The target is a MoaF-like domain-containing protein from Hyphomicrobiales. Its site consists of several strands and their neighboring loops.

Target sequence: MAAANGTPTSLVGKTFDCAFGPFVPRLTVLSLTELRVQATIGATEVDEVVQSDLTGVRPGLFIMSWTEQSGNFIVQVQDHENKVVHNYARLADGQLFCAQGAIQSVPAA

Starting design, an 86-residue helical minibinder: SKKEEIIRLADEMLEAFRNRQNYTDAELKKIIREKLDRVLELAKDNPKVRADAKAALAFVKDPNYDTFVDYAYLLVRFIKRFAKAS

The two are predicted to dock like this:
């Protein structure tokens, strides 16, 4: 069963919090190609389902990418073993953001 | 007007972020903090601008410089947008 955790299917149905300081977006992997993104920053709330690409690099290590309604393109390298996420965002204005944060699974309700 | 000054302050902060290689980390944080404090003074009756300015100030205090640059920059863009819409 440990090998199954290295495939993209192993993330389906799971929810993760990605903490970048006080900004903690929540990701729910709805399918191999659909991701729900929930976040609040300042006065802005985001709750959208996006088309995503999800690649398994090795057990516990995934690359996930998507484009948000804002036009921002996001790539995350998610290390679930070490609980680290590397987030790269190409903003619609061309600015490139990169940040390292903590990723944690959210218990099922 | 207060709206025009908030927009000018936001543009100054965005310019400072875009030229951040010209500042030490502490210098940039000081510039951004001072201008955000002024935005808060000016935006007493604009709750969205106030919320974004307060959130940006929280990132000024974050020990991770990349986190500060990324998210305070984003929030300043939102401040400009909400000020223009007011």
């Amino acid at each position: 069963m440990a090998a199954a955790n290295g495939t993209p299917t192993s993330l389906v149905g799971k929810t993760f919090d990605c903490a970048f300081g006080p900004f903690v977006p929540r990701l729910t992997v709805l399918s191999l190609t659909e991701l729900r993104v929930q976040a609040t920053i300042g006065a802005t709330e985001v709750d959208e389902v996006v088309q995503s690409d999800l690649t398994g690099v090795r057990p516990g290590l995934f690359i996930m990418s998507w484009t948000e309604q804002s036009g921002n393109f996001i790539v995350q390298v998610q290390d679930h073993e070490n609980k680290v996420v590397h987030n790269y965002a190409r903003l619609a204005d061309g600015q490139l953001f990169c940040a390292q944060g903590a990723i944690q699974s959210v218990p099922a309700a | 007007s207060k709206k025009e000054e908030i927009i000018r302050l936001a543009d100054e902060m965005l310019e400072a972020f875009r030229n951040r290689q010209n500042y030490t980390d502490a210098e940039l944080k000081k510039i951004i903090r001072e201008k955000l404090d002024r935005v808060l003074e000016l935006a007493k009756d604009n709750p969205k601008v106030r919320a974004d300015a307060k959130a940006a100030l929280a990132f000024v205090k974050d020990p991770n410089y990349d986190t500060f640059v990324d998210y305070a920059y984003l929030l300043v863009r939102f401040i400009k947008r909400f000020a223009k819409a007011s």

Binder helices 3 and 4 face the site, which offers a hydrophobic patch (Phe20, Pro22, Phe23 and Ile41), a run of small residues (Gly42 to Thr44), and a surface where Leu91 and Phe97 adjoin the polar Asp93 and Gln95. All structures and outcomes here are computed, not measured.

## Mutant 1: F59W and Y71F

Binder Phe59, in helix 3, rests on target Pro22, Phe23 and Ile41, while binder Tyr71, in helix 4, meets target Phe20, Phe23 and Ile41. Computed for F59W with Y71F: far weaker binding than the start. The mutant cannot be placed reliably on the target. The larger ring, the missing hydroxyl or both could be responsible.

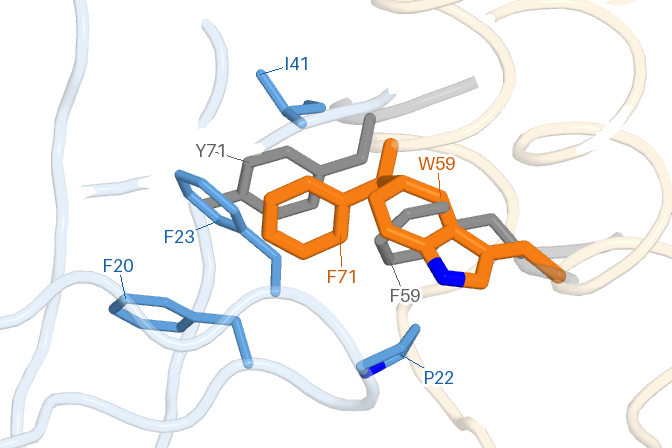
F59W and Y71F, with old side chains in gray, new ones in orange, and target Phe20, Pro22, Phe23 and Ile41 in blue. Each close-up shows one of several predicted models, with close polar atoms joined by dashes; only those that persist from model to model count as bonds in the text.

## Mutant 2: D52L and D66E

Binder Asp52, in helix 3, hydrogen-bonds to the backbone of target Ala43, and Asp66, in binder helix 4, grazes target Cys98. In this model, D52L with D66E appears to leave the binder much worse at binding. No dependable pose emerges. Leucine cannot make aspartate's hydrogen bond, a plausible cause, though neither edit is tested alone.

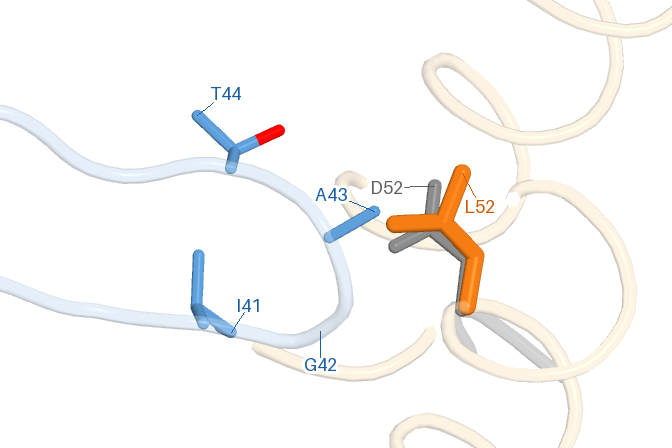
D52L laid onto the earlier pose, beside target Ile41, Gly42, Ala43 and Thr44.

## Mutant 3: F59R

F59R puts arginine in place of the binder ring that covers target Pro22, Phe23 and Ile41. With this edit included, the binder is expected to fall far short of the best design so far, still the start. Its placement becomes uncertain, probably because a flexible, charged side chain suits this nonpolar patch poorly.

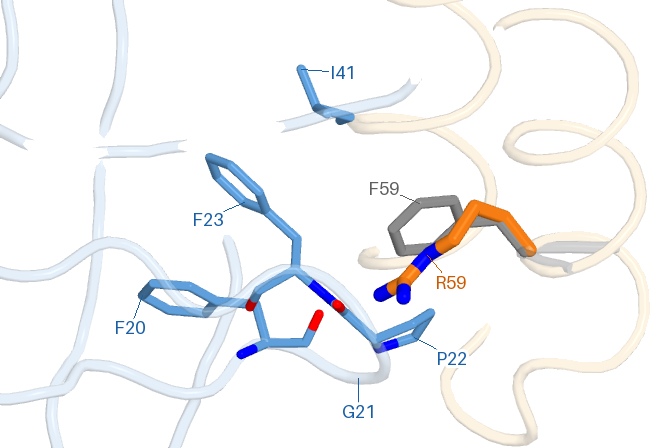
F59R laid onto the earlier pose, with target Phe20, Gly21, Pro22, Phe23 and Ile41.

## Mutant 4: F59L

F59L exchanges the same ring for a smaller side chain that is still hydrophobic. Computed for this edit: weaker binding than the start. Binder Leu59 keeps target Pro22 but loses Phe23 and Ile41. The penalty is milder than for arginine, suggesting that hydrophobicity helps but that spanning the patch takes the reach of a phenyl ring.

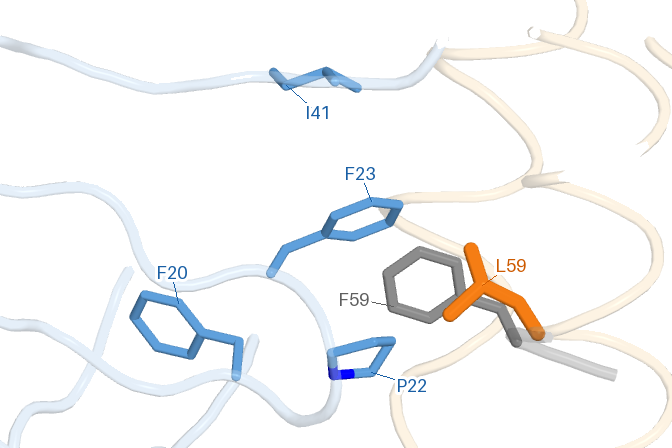
F59L beside target Phe20, Pro22, Phe23 and Ile41.

## Mutant 5: A55I

Binder Ala55, in helix 3, lightly brushes target Gly42. In this model, A55I appears to leave the binder far worse at binding than the start. No clear bound arrangement is found. A branched side chain probably lacks room where the helix passes the target loop.

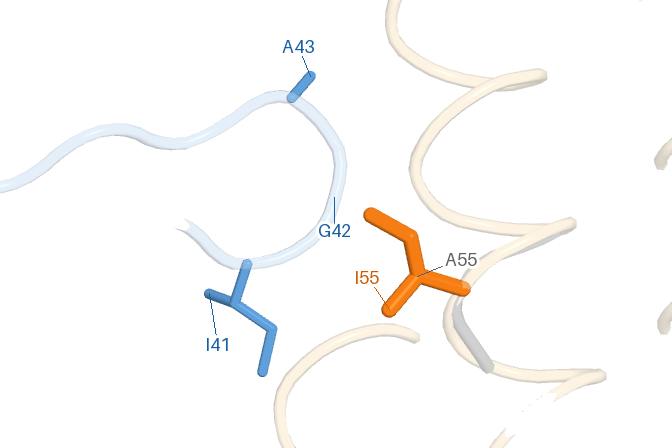
A55I laid onto the earlier pose, next to target Ile41, Gly42 and Ala43.

## Mutant 6: Y71L

Y71L removes the helix 4 ring that lies against target Phe20, Phe23 and Ile41. As long as it is included, the binder is predicted to underperform the best design so far by a wide margin. The pose is too uncertain to give contacts. Leucine lacks both tyrosine's broad aromatic face and its hydroxyl, and either loss may matter.

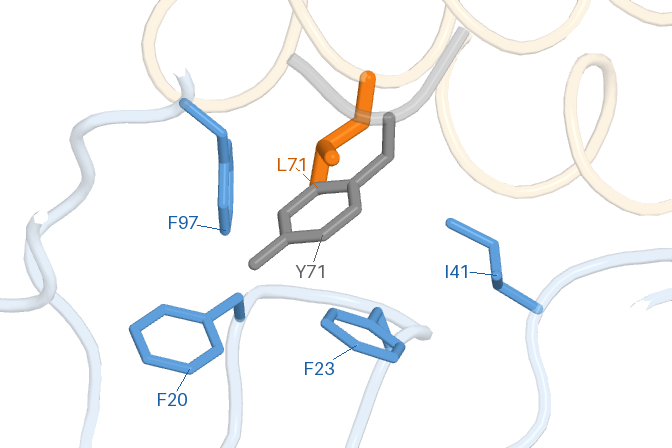
Y71L among target Phe20, Phe23, Ile41 and Phe97.

## Mutant 7: D62R and R77H

Asp62, in a binder loop, skims target Gly21 and Pro22. Binder Arg77, in helix 4, forms a salt bridge with target Asp93. Computed for D62R with R77H: weaker binding than the start.

Binder Arg62 now lies against Gly21 and Pro22, and His77 trades the salt bridge for a hydrogen bond to target Gln95. Binder Tyr71 and Leu74 pick up target Ala99 and Leu91 respectively, while binder Tyr73 leaves Gln95. The lost charge pair may outweigh the gains, but the edits' effects cannot be separated.

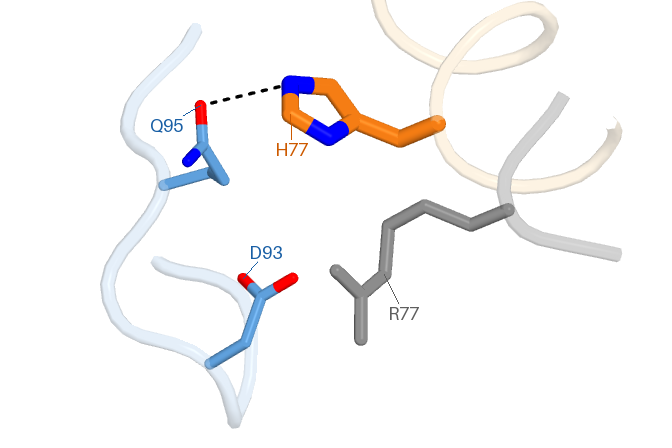
R77H with target Asp93 and Gln95.

## Mutant 8: D62S

D62S changes only the binder loop residue at the fringe of target Gly21 and Pro22. In this model, it appears to leave the binder no better or worse at binding, so the start is retained. Ser62 makes no lasting contact, and the aspartate it replaces seems to contribute little.

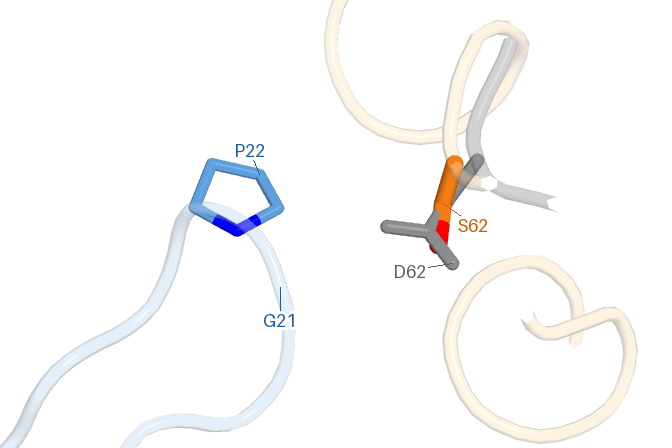
D62S near target Gly21 and Pro22.

## Mutant 9: F78Y

Binder Phe78, in helix 4, leans on target Thr44, and F78Y adds a hydroxyl to its ring. With this edit, the binder is predicted to outbind the start, and F78Y is carried forward. Tyr78 stays on Thr44. Elsewhere, binder Arg18 gains a salt bridge to target Asp93, and binder Val69 reaches target Phe97. The hydroxyl may suit these partly polar surroundings, though it has no identified hydrogen-bond partner.

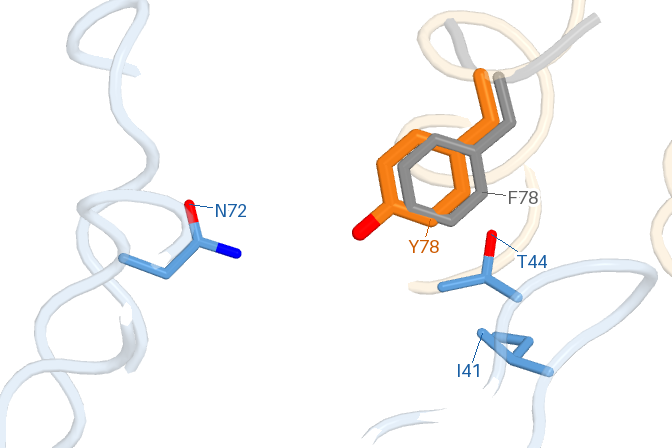
F78Y with target Ile41, Thr44 and Asn72.

## Mutant 10: K29R and F82D

Binder Lys29, in helix 2, has no persistent target contact, and binder Phe82, in helix 4, only grazes target Ala43 and Thr44. Computed for K29R with F82D: tighter binding than the best design so far. Both edits are kept.

Arg29 likewise stays off the target and Asp82 just brushes Ala43, but binder Arg81 gains a hydrogen bond to Thr44. Replacing the bulky ring may let this neighbor settle, although neither edit can be credited alone.

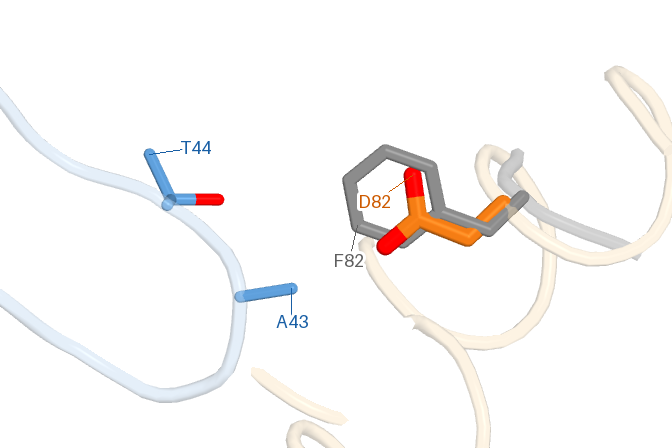
F82D beside target Ala43 and Thr44.

## Mutant 11: D70A

Binder Asp70, in helix 4, sits against target Phe97 and hydrogen-bonds to the backbone of target Cys98. In this model, D70A appears to leave the binder better at binding, and it joins the best design so far. Ala70 keeps the Phe97 contact and gives up the hydrogen bond. Stripping water from a carboxylate beside an aromatic ring may cost more than that bond returns.

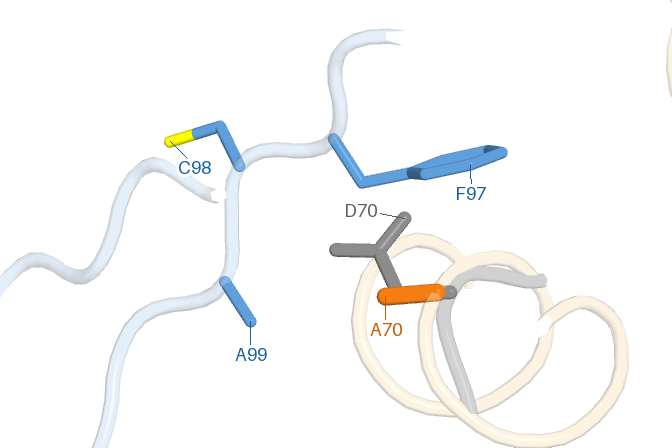
D70A with target Phe97, Cys98 and Ala99.

## Mutant 12: T67I

Binder Thr67, early in helix 4, touches target Phe20. As long as T67I is included, the binder is expected to trail far behind the best design so far. Ile67 keeps Phe20 and adds target Gly21, so the contacts do not explain the drop. Threonine's smaller size or its hydroxyl may matter.

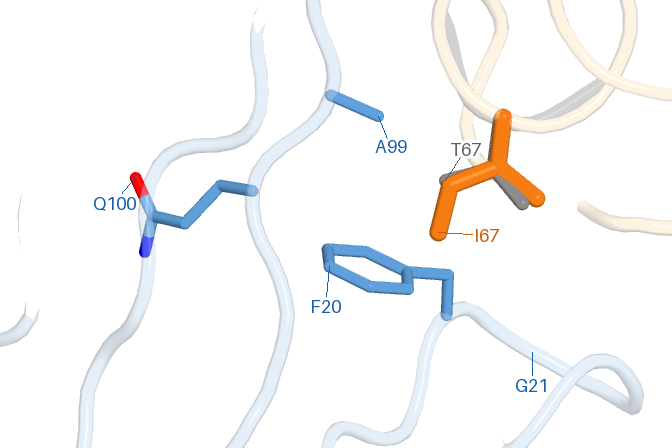
T67I with target Phe20, Gly21, Ala99 and Gln100.

## Mutant 13: A55G

A55G removes the helix 3 methyl group that just reaches target Gly42. Computed for this edit: essentially unaltered binding, and alanine stays. Binder Gly55 has no stable contact. Together with A55I, this suggests that the position mainly needs to be small.

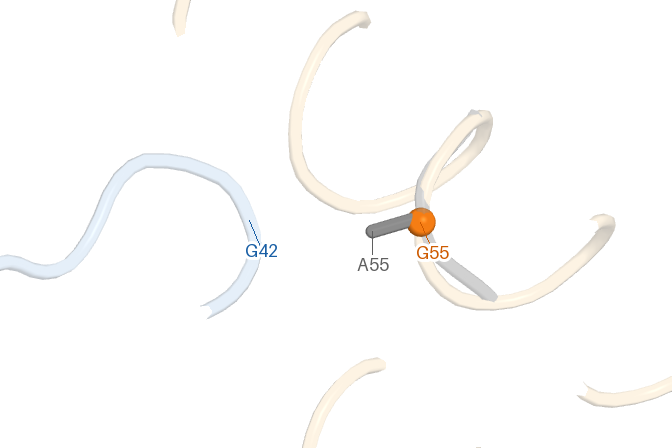
A55G opposite target Gly42.

## Mutant 14: K48E and R77K

Binder Lys48, in helix 3, rests on target Ala43, and binder Arg77 pairs with target Asp93. In this model, K48E with R77K appears to bind less well than the best design so far.

The binder adopts another pose. Its Glu48 forms a salt bridge with target Arg58 but lies near the like-charged target Glu81, and its Lys77 merely skims target His86. The charge reversal, lysine's shorter reach or both may disfavor the original arrangement.

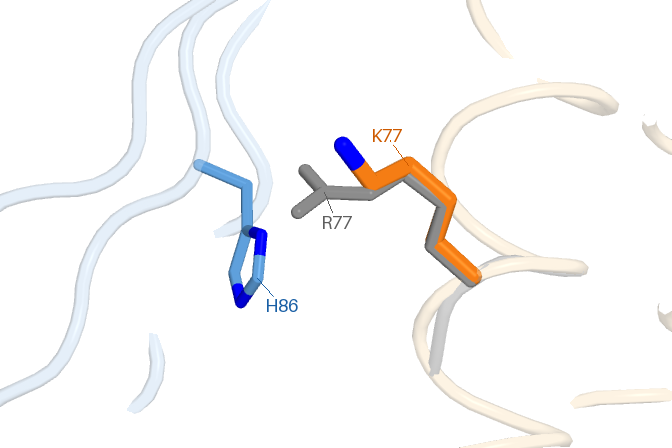
R77K near target His86, with the old binder laid onto the new pose.

## Mutant 15: A58V and L75M

Binder Ala58, in helix 3, makes glancing contact with target Pro22, and binder Leu75, in helix 4, sits on target Ile41. With A58V and L75M included, the binder is predicted to greatly underperform the best design so far. It docks differently, with Met75 on target Val57 and binder Val58 making no consistent contact. Either new side chain could crowd the original interface.

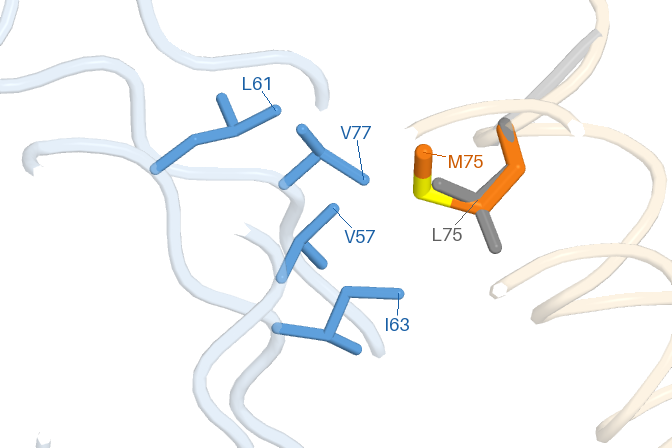
L75M with target Val57, Leu61, Ile63 and Val77, the old binder laid onto the new pose.

## Mutant 16: L75H

L75H puts a polar ring in place of the binder leucine on target Ile41. Computed for this edit: about the same binding as the best design so far, and leucine stays.

His75 holds Ile41 and hydrogen-bonds to the backbone of target Gly42. Binder Leu74 and Tyr78 gain contact with Ile41, while binder Tyr71 loses it. The new bond may roughly offset the cost of burying a polar group.

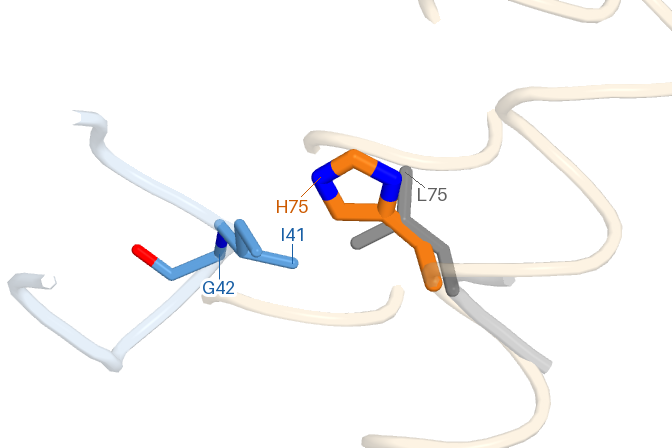
L75H with target Ile41 and Gly42.

## Mutant 17: L75F

L75F replaces the same leucine on target Ile41 with a larger, nonpolar ring. In this model, it appears to leave the binder far worse at binding, and it is not kept. No reliable pose is found. Since histidine is tolerated, the likely problem is phenylalanine's greater bulk.

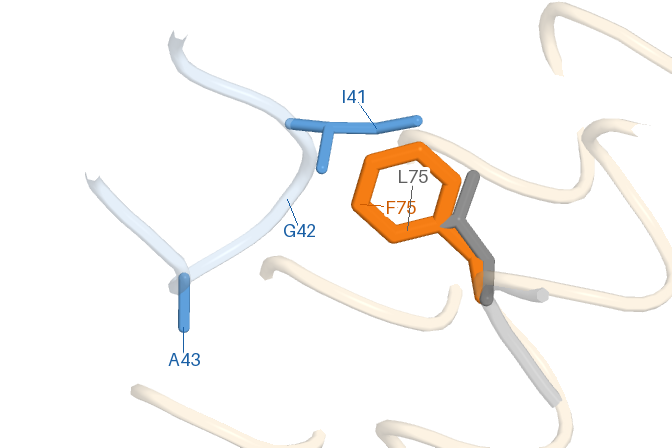
L75F laid onto the earlier pose, beside target Ile41, Gly42 and Ala43.

## The best design and what the target favors

The best design overall is mutant 11, which carries K29R, D70A, F78Y and F82D. It is predicted to bind far better than the start, with a confidently modelled interface.

Final sequence: SKKEEIIRLADEMLEAFRNRQNYTDAELRKIIREKLDRVLELAKDNPKVRADAKAALAFVKDPNYDTFVAYAYLLVRYIKRDAKAS

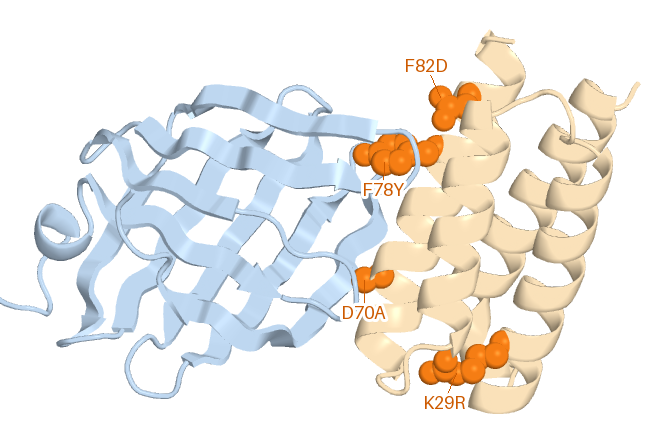
The final complex, with the target in pale blue, the binder in pale orange, and side chains that differ from the start as orange spheres.

The predictions favor an aromatic core, with binder Phe59 on target Pro22 and Phe23, and binder Tyr71 on target Phe20, Phe23 and Ile41. Leucine is an inadequate substitute for either. Around this core, size appears to be limited: the binder does best with alanine or glycine at 55, threonine over isoleucine at 67, and a medium side chain, leucine or histidine, at 75.

Against target Phe97, the predictions prefer a small nonpolar residue at binder position 70, even at the price of a hydrogen bond. Binder Val69, Tyr73 and Leu74 complete the cover of target Phe97 and Leu91. Near target Thr44, tyrosine is favored over phenylalanine at binder position 78, and Asp82 is favored as tested together with Arg29.

The best model's polar links join binder Asp52 to the backbone of target Ala43, binder Tyr73 and Arg77 to target Asp93, and binder Arg81 to target Thr44. Asp52 and Arg77 look worth keeping, though the evidence comes only from paired edits. The changes the predictions most clearly disfavor are arginine at binder position 59, leucine at 71, isoleucine at 55 or 67, and phenylalanine at 75.